# Minibinder mutations against a Tc1-like transposase DDE domain-containing protein

The site on this Tc1-like transposase DDE domain-containing protein posed a problem of mixed chemistry. Tryptophan, phenylalanine and leucine side chains lay among acids and bases, so a binder had to cover nonpolar surface while accommodating the neighboring charges. All structures and changes in binding described here were computed, not measured.

Target sequence: MWCIAPKEDAGFVCQMEAVLDVYKRPFDAEYPVVCMDETTKQCTREVQKPIPASPGQSERYDGEYERNGVAHLMVFYTPLESRRTVRIADNHASGEWAEGVRDLVENQYPHAKKITLVMDNLSTHSGASLYRTFEPAVAHALMQKLEFVFTPKHGSWLNMAECEFSVLARQCLDRRIADVPTLTKEIAAWQTHRNENAKPADWRFTTDDARIKLKRLYPKVSCS

The 85-residue starting binder, which served as the first lead: QNPVDLFLSMAELEYFLLRGEKDKEIRKEILDEMEELMKEYGVDEDILKDFREFKKDLDKDEVDVEEAYKKFKKIRMKILYQFFR

A model of the two together, with the target as the first chain:
């Protein structure tokens, strides 16, 4: 059973408001807020099977499909800049998150003083993964540049990268794509177009909004 | 046009669906409020039809929570696409 017990509401609200406080921060190029999320895409290729010739009919071909690799997608999305980067990997090896975070810190935001990274709280999403993947000096330097802020369990909707996956899915992924190299090209084109044309997101939920609209989630407090 | 209250209504519904809220009046309030917001913000009719079917599925005596959540997630992604594209 996938039920959330009522006693969990206080913890959820606490974590939700912490995430919403991060989203309220004004734009500051030295302190970007970046959302990260992961998904997969199954590639499938068409395999033509010949239908043997028979009297009165020439040889024909019947289309079938077979699996041709799984792409593991990681999106880094900065809502206030309308900037997204999709990383593609062969698998979800423990180091792929660490490599994505290193790229974020060193290549995408080399001049930021601190990057706040909003993501779910998987065990792989931690400083330990950086220390398992990189030399200690590198892992330490990365940690000095990072603040991790976790969405609560069952609160994936608080991750704005999910909005970007809805667009990526509809505009790029919701079709048959033959192989990972082809998928990589399609995603790169989508990313370039999206980064050039999409506006900064201003759909962030605030704590004021949440206290009004989600009041049923807030534990009732006895009057004194 | 900023549909924040629609997105928060979706979040509330998702949370209480996972919570397994058994109070039918509370579920009806949340579902009806979301439908009204979908109409107010001009959610596409095809998505609105999907949501109405979803509401009927939740009125049954026994509800498969995992299947209901899966259907809701599909509706949610369509709404996000409509407003975030």
């Amino acid at each position: 059973m996938w039920c959330i017990a009522p006693k969990e509401d206080a913890g959820f609200v606490c974590q939700m408001e912490a995430v919403l406080d991060v989203y309220k921060r004004p734009f500051d190029a030295e302190y970007p807020v970046v959302c990260m999320d992961e998904t997969t895409k199954q590639c499938t290729r068409e395999v033509q099977k010949p239908i043997p010739a028979s009297p009165g009919q020439s040889e024909r071909y019947d289309g079938e499909y077979e699996r041709n690799g799984v792409a593991h997608l990681m999106v880094f999305y900065t809502p206030l800049e309308s900037r997204r980067t999709v990383r593609i990997a062969d698998n979800h090896a423990s180091g792929e998150w660490a490599e994505g975070v290193r790229d974020l810190v060193e290549n995408q935001y080399p001049h930021a003083k601190k990057i706040t990274l909003v993501m779910d709280n998987l065990s792989t999403h931690s400083g330990a993964s950086l220390y398992r993947t990189f030399e200690p000096a590198v892992a330490h330097a990365l940690m000095q540049k990072l603040e991790f802020v976790f969405t609560p369990k069952h609160g994936s909707w608080l991750n704005m990268a999910e909005c970007e996956f809805s667009v990526l899915a509809r505009q790029c992924l919701d079709r048959r794509i033959a192989d990972v190299p082809t998928l990589t090209k399609e995603i790169a084109a989508w990313q370039t177009h999206r980064n050039e044309n999409a506006k900064p997101a201003d759909w962030r939920f605030t704590t004021d909004d949440a206290r009004i609209k989600l009041k049923r989630l807030y534990p009732k407090v006895s009057c004194s | 046009q900023n549909p924040v209250d629609l997105f928060l209504s979706m979040a509330e519904l998702e949370y209480f669906l996972l919570r397994g809220e058994k109070d039918k009046e509370i579920r009806k309030e949340i579902l009806d409020e979301m439908e009204e917001l979908m109409k107010e913000y001009g959610v596409d009719e095809d998505i609105l039809k999907d949501f109405r079917e979803f509401k009927k599925d939740l009125d049954k005596d026994e509800v498969d929570v995992e299947e209901a959540y899966k259907k809701f997630k599909k509706i949610r992604m369509k709404i996000l696409y409509q407003f975030f594209r």

## Design 1: F7Y and A11G

Owing to F7Y and A11G, the modelled complex strengthened. Binder Phe7 had packed against target Trp203; Tyr7 added target Trp157 and Phe205, and hydrogen-bonded to the Trp157 backbone. Nearby in helix 1, Gly11 replaced alanine's packing on Trp157 with a backbone hydrogen bond. Removing the methyl may have allowed a closer approach, although neither mutation was tested alone. Both were carried forward in the current lead.

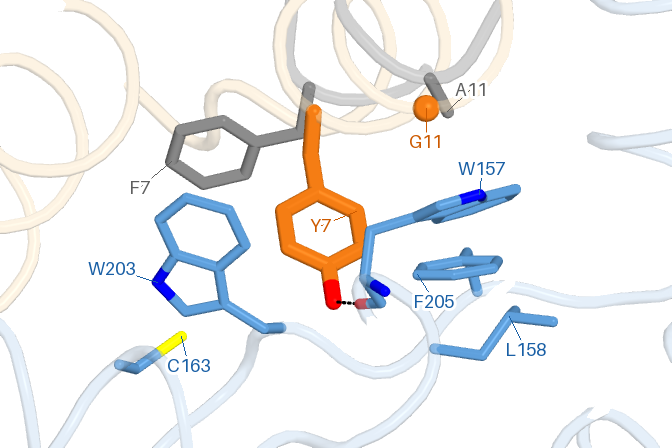
F7Y and A11G near target Trp157, Trp203 and Phe205, with old side chains in gray, new ones in orange and target residues in blue. Each close-up shows one of several predicted models, with close polar atoms joined by dashes; the discussion ignores those that don't recur across predictions.

## Design 2: Y7T and Y15R

With Y7T and Y15R, the binder was predicted to hold the target more loosely. Thr7 only grazed target Trp203, giving up tyrosine's aromatic contacts. Arg15, also in helix 1, replaced hydrogen bonds to target Asp9 with a salt bridge and lost target His154. The new charge pair apparently could not compensate for two missing rings, and the lead was kept.

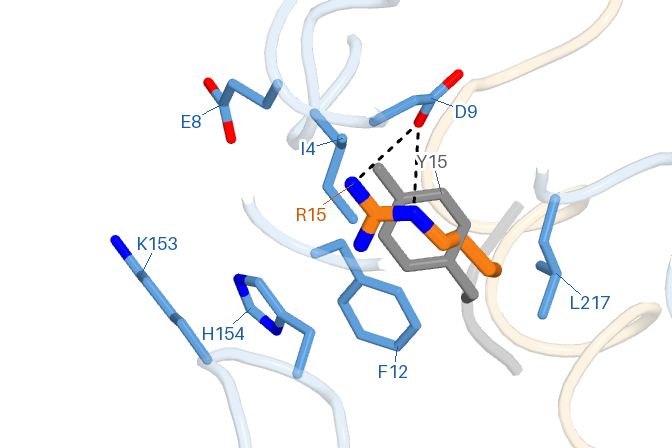
Y15R near target Ile4, Asp9, Phe12, His154 and Leu217.

## Design 3: D5E and R76I

On this prediction, D5E and R76I would make binding weaker. The longer Glu5 formed a salt bridge with target Lys213, which aspartate had scarcely reached. In helix 4, however, Ile76 lost arginine's salt bridge to target Glu162 and found no lasting partner, plausibly the costlier change. Neither mutation was retained.

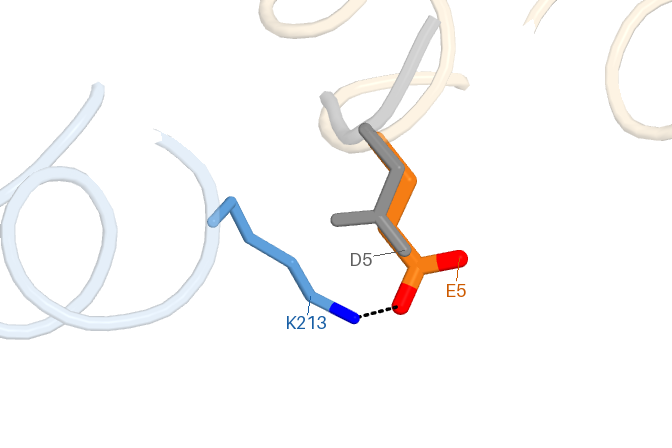
D5E beside target Lys213.

## Design 4: G11M and Y15M

For G11M and Y15M, predicted binding was sharply down. Met11 packed against target Trp157, Phe205 and Leu214 but lost glycine's backbone hydrogen bond. Met15 kept nonpolar contacts with target Phe12 and Leu217 but lacked the hydroxyl for bonding to Asp9. Added hydrophobic packing seemed a poor substitute for these polar contacts, and the lead stood.

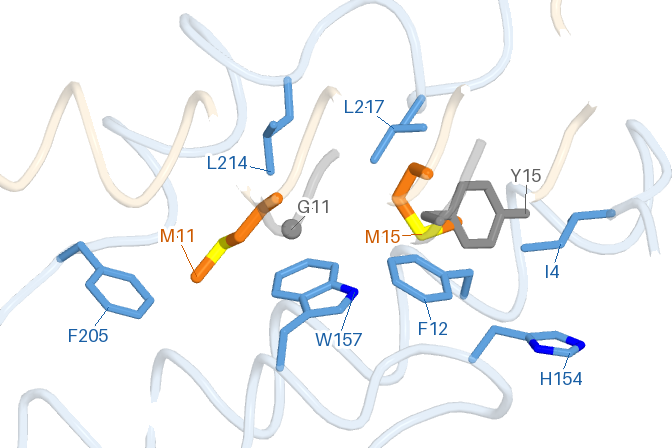
G11M and Y15M near target Phe12, Trp157, Phe205, Leu214 and Leu217.

## Design 5: E33Y and F84N

Together, E33Y and F84N pushed predicted binding upward. In helix 2, Tyr33 gave up glutamate's salt bridge to target Arg216 and only brushed Lys213. In helix 4, Asn84 kept packing on target Cys163 and a backbone hydrogen bond to Arg194, but lost Ala201 and Trp203.

These local losses did not explain the gain. The binder also shifted, bringing its Val4 against target Trp203 and its Glu12 against target Arg216 and Leu217, which may have helped. This design became the current lead, with all four mutations carried forward.

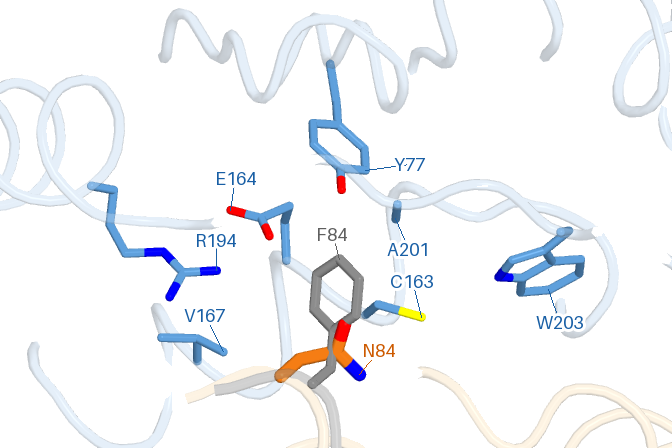
F84N near target Cys163, Arg194, Ala201 and Trp203.

## Design 6: Y33F and Y81Q

In the model, Y33F and Y81Q appeared highly detrimental to binding. Phe33 made no steady contact, but tyrosine had contributed little there. In helix 4, Tyr81 had covered target Ser166, Val167, Arg170 and Gln171, with a backbone hydrogen bond to Ser166. Gln81 kept only packing on Ser166 and Arg170, suggesting that this helical surface suited a broad ring. The pair was discarded.

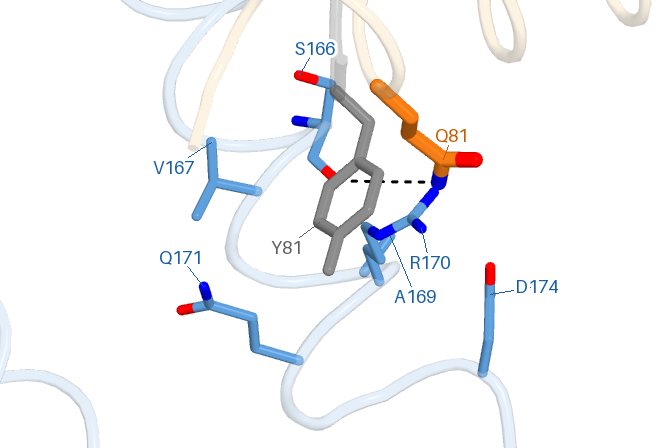
Y81Q near target Ser166, Val167, Arg170 and Gln171.

## Design 7: L18G and L80Y

Owing to L18G and L80Y, the computed complex weakened. Leu18, in helix 1, had packed against target Met1, Ile4 and His154; glycine offered only a backbone hydrogen bond to His154. Tyr80, in helix 4, kept target Cys163 but traded Ser166 for Val167. Lost nonpolar coverage may have contributed, though the two effects were not separated. The lead was unchanged.

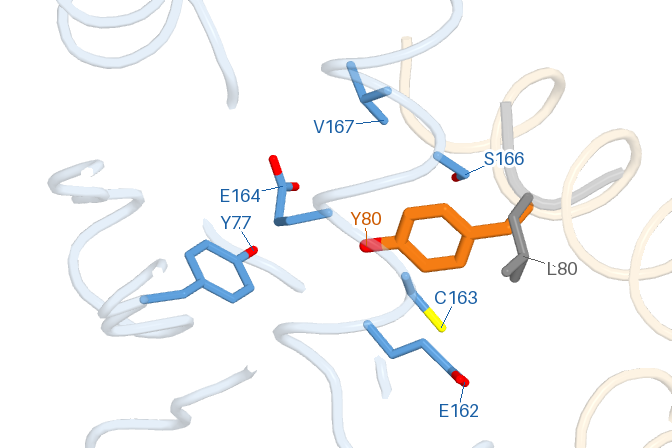
L80Y near target Cys163, Ser166 and Val167.

## Design 8: L18G and L37D

With L18G and L37D, the binder was expected to bind much like the current lead. Gly18 again exchanged its packing for a backbone hydrogen bond to target His154. In helix 2, where Leu37 had no steady partner, Asp37 formed a salt bridge with target Lys213. The binder shifted and its own Asp5 lost that lysine, so one charge pair effectively replaced another. Leu18 thus seemed dispensable in this context, but the lead was kept.

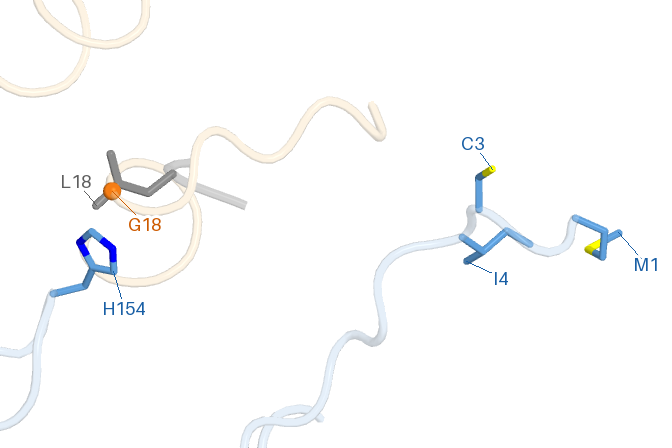
L18G near target Met1, Ile4 and His154.

## Design 9: L80Y and R85Q

On this prediction, L80Y and R85Q would leave binding essentially unchanged. Tyr80 lost target Ser166 but packed against Glu162 and Cys163 and hydrogen-bonded to the Trp157 backbone. The binder's terminal residue only skimmed target Val167 and Arg194, whether arginine or glutamine. A ring could evidently fit at position 80, but the pair offered no clear advantage and was not retained.

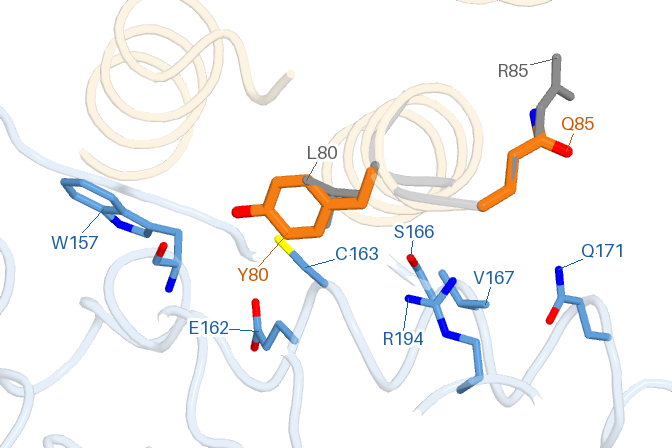
L80Y and R85Q near target Trp157, Glu162, Cys163, Val167 and Arg194.

## Design 10: R19M and L80Y

For R19M and L80Y, computed binding was down. Arg19, in helix 1, had formed a salt bridge with target Asp9, hydrogen-bonded to the Ile4 backbone and packed on Ile4 and Pro6. Met19 merely grazed target His154, and the binder shifted. Tyr80 resembled its arrangement in design 9 and also reached target Trp203, making the missing arginine the likelier cause. The lead stood.

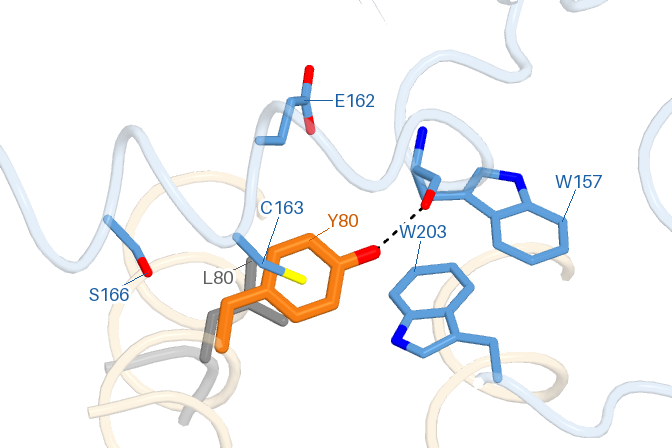
L80Y near target Trp157, Glu162, Cys163 and Trp203.

## Design 11: E29L and L80V

Together, E29L and L80V pushed predicted binding downward. Leu29, in helix 2, could not reproduce glutamate's salt bridge to target Arg216 and hardly touched it. Val80 kept leucine's partners, target Cys163 and Ser166, although binder Tyr81 and Asn84 each lost some packing. Either the missing charge or a looser helix 4 fit could have been responsible. Both mutations were dropped.

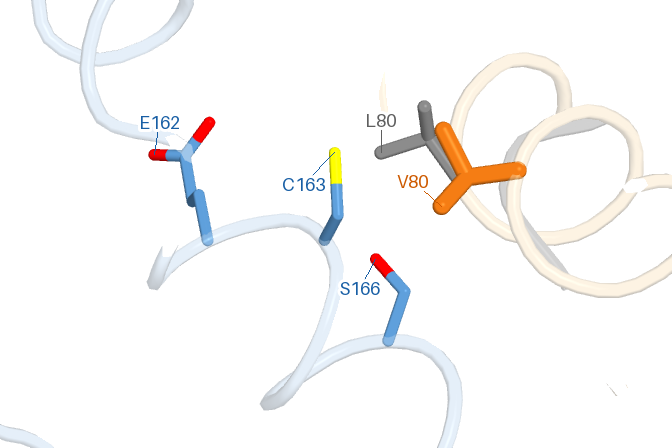
L80V near target Cys163 and Ser166.

## Design 12: Y7N and M77L

Y7N and M77L appeared strongly detrimental to predicted binding. In the current lead, Tyr7 packed only against target Trp203; Asn7 lost this contact and just brushed Trp157. In helix 4, Leu77 nearly lost methionine's contact with target Ser166. As in design 2, a small polar residue seemed unable to replace the ring at position 7, though the shorter leucine may also have mattered. The lead was kept.

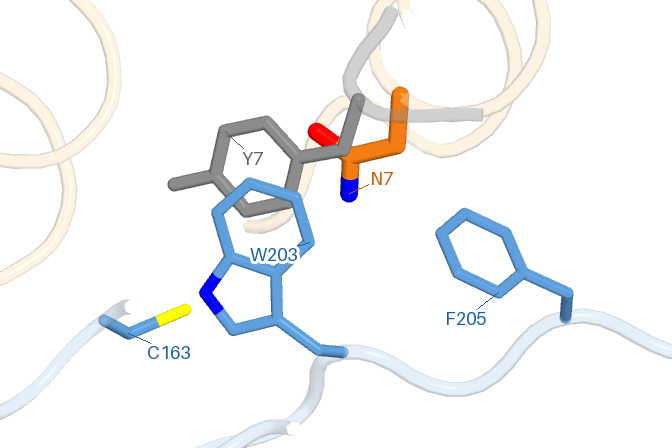
Y7N near target Trp203 and Phe205.

## Design 13: V4A and N84Q

Owing to V4A and N84Q, the modelled complex weakened greatly. Ala4, in helix 1, kept target Phe205 but lost Trp203. Gln84 still packed on target Cys163 but lacked the backbone hydrogen bond to Arg194 seen with both asparagine and phenylalanine. Small changes at opposite ends of the binder may therefore have loosened two anchors at once. Neither was carried forward.

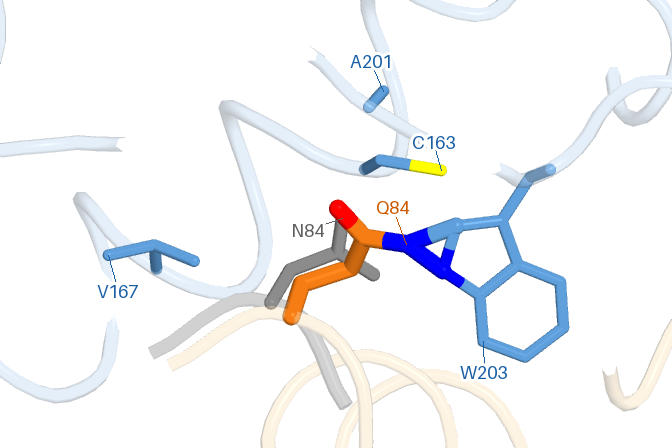
N84Q near target Cys163, Val167, Ala201 and Trp203.

## Design 14: G20L and R76N

With G20L and R76N, the binder was predicted to bind more loosely. Loop position 20 made no steady target contact as either residue. The short, neutral Asn76 lost arginine's packing on target Trp157 and its salt bridge to Glu162. Together with design 3, this suggested a need for a long, basic side chain, although replacing a loop glycine might itself strain the binder. The lead stood.

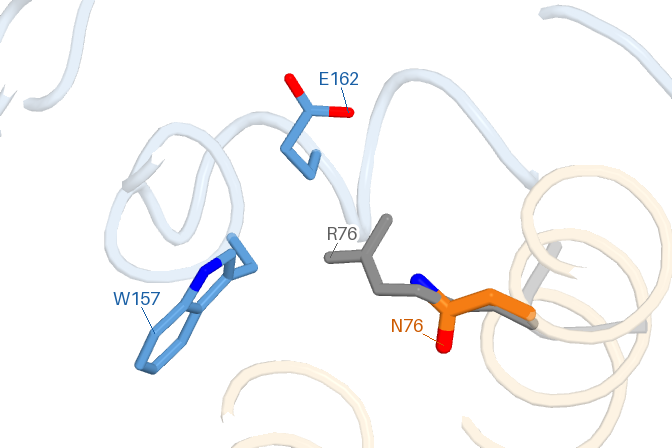
R76N near target Trp157 and Glu162.

## Design 15: G11Y and E66V

On this prediction, G11Y and E66V would make binding much weaker. Gly11 had only brushed target Trp157 in the current lead. Tyr11 packed against Trp157 and Phe205, while binder Leu8 and Glu12 lost packing. Val66, in helix 4, lost glutamate's contact with target Met1. Like methionine before it, tyrosine at position 11 may have wedged helix 1 out of place. The pair was discarded.

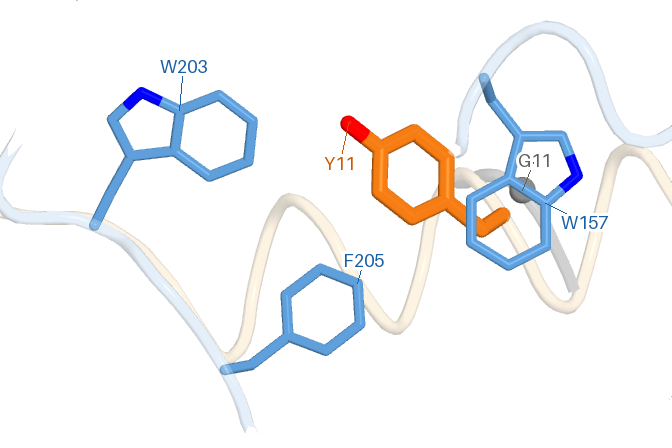
G11Y near target Trp157, Trp203 and Phe205.

## Design 16: Y15M and E29Y

For Y15M and E29Y, predicted binding was down. Met15 kept target Phe12 and Leu217 and gained His154, but lost Ile4 and the hydrogen bond to Asp9. Tyr29 packed against target Arg216 without glutamate's salt bridge, and binder Glu12 also lost its bridge to that arginine. Packing alone seemed insufficient beside these charged residues, and the lead was kept.

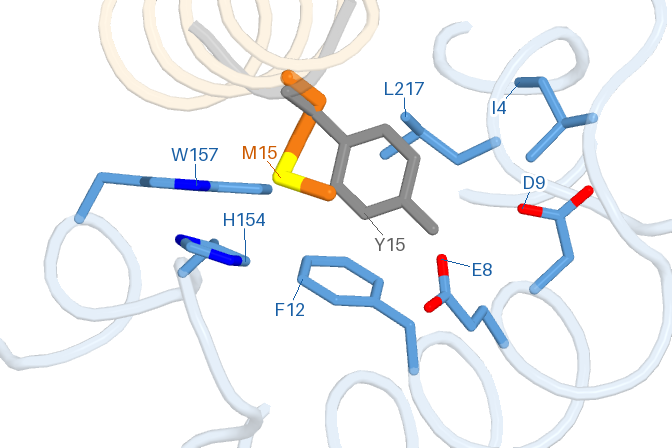
Y15M near target Ile4, Asp9, Phe12, His154 and Leu217.

## What the predictions favored

Design 5, carrying F7Y, A11G, E33Y and F84N, was the best overall. It was predicted to bind far better than the starting binder, with a confidently modelled interface.

Final sequence: QNPVDLYLSMGELEYFLLRGEKDKEIRKEILDYMEELMKEYGVDEDILKDFREFKKDLDKDEVDVEEAYKKFKKIRMKILYQFNR

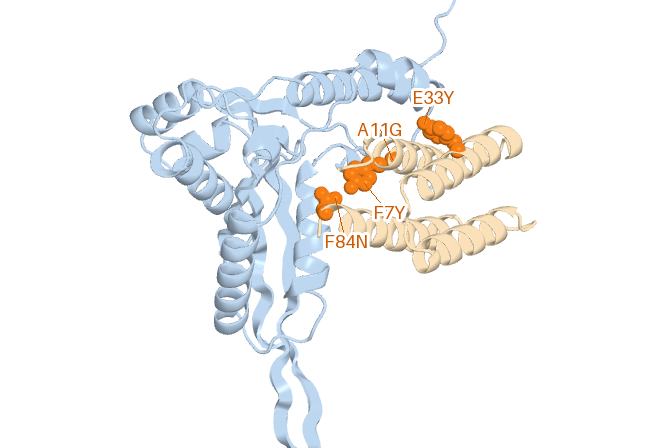
The whole final complex, with the target in pale blue, the binder in pale orange and side chains that differ from the start as orange spheres.

Because mutations came in pairs, individual preferences remained inferences. In binder helix 1, the predictions favored nonpolar Val4 and Leu8 and an aromatic residue at position 7, together covering target Trp157, Trp203, Phe205 and Leu214. They also favored glycine at position 11 and tyrosine at position 15, whose ring and hydroxyl suited target Phe12 and Asp9.

Around this core, they favored complementary charges: binder Arg19 with target Asp9, binder Arg76 with target Glu162, and binder Glu12 and Glu29 with target Arg216. In helix 4, they favored the broad ring of Tyr81 over target Ser166, Val167, Arg170 and Gln171, with Asn84 keeping its backbone bond to target Arg194. Binder positions 18 and 80 tolerated change in some combinations.

The predictions disfavored bulk at binder position 11, small polar residues at position 7, loss of the tyrosines at positions 15 and 81, and neutral replacements at positions 19, 29 and 76.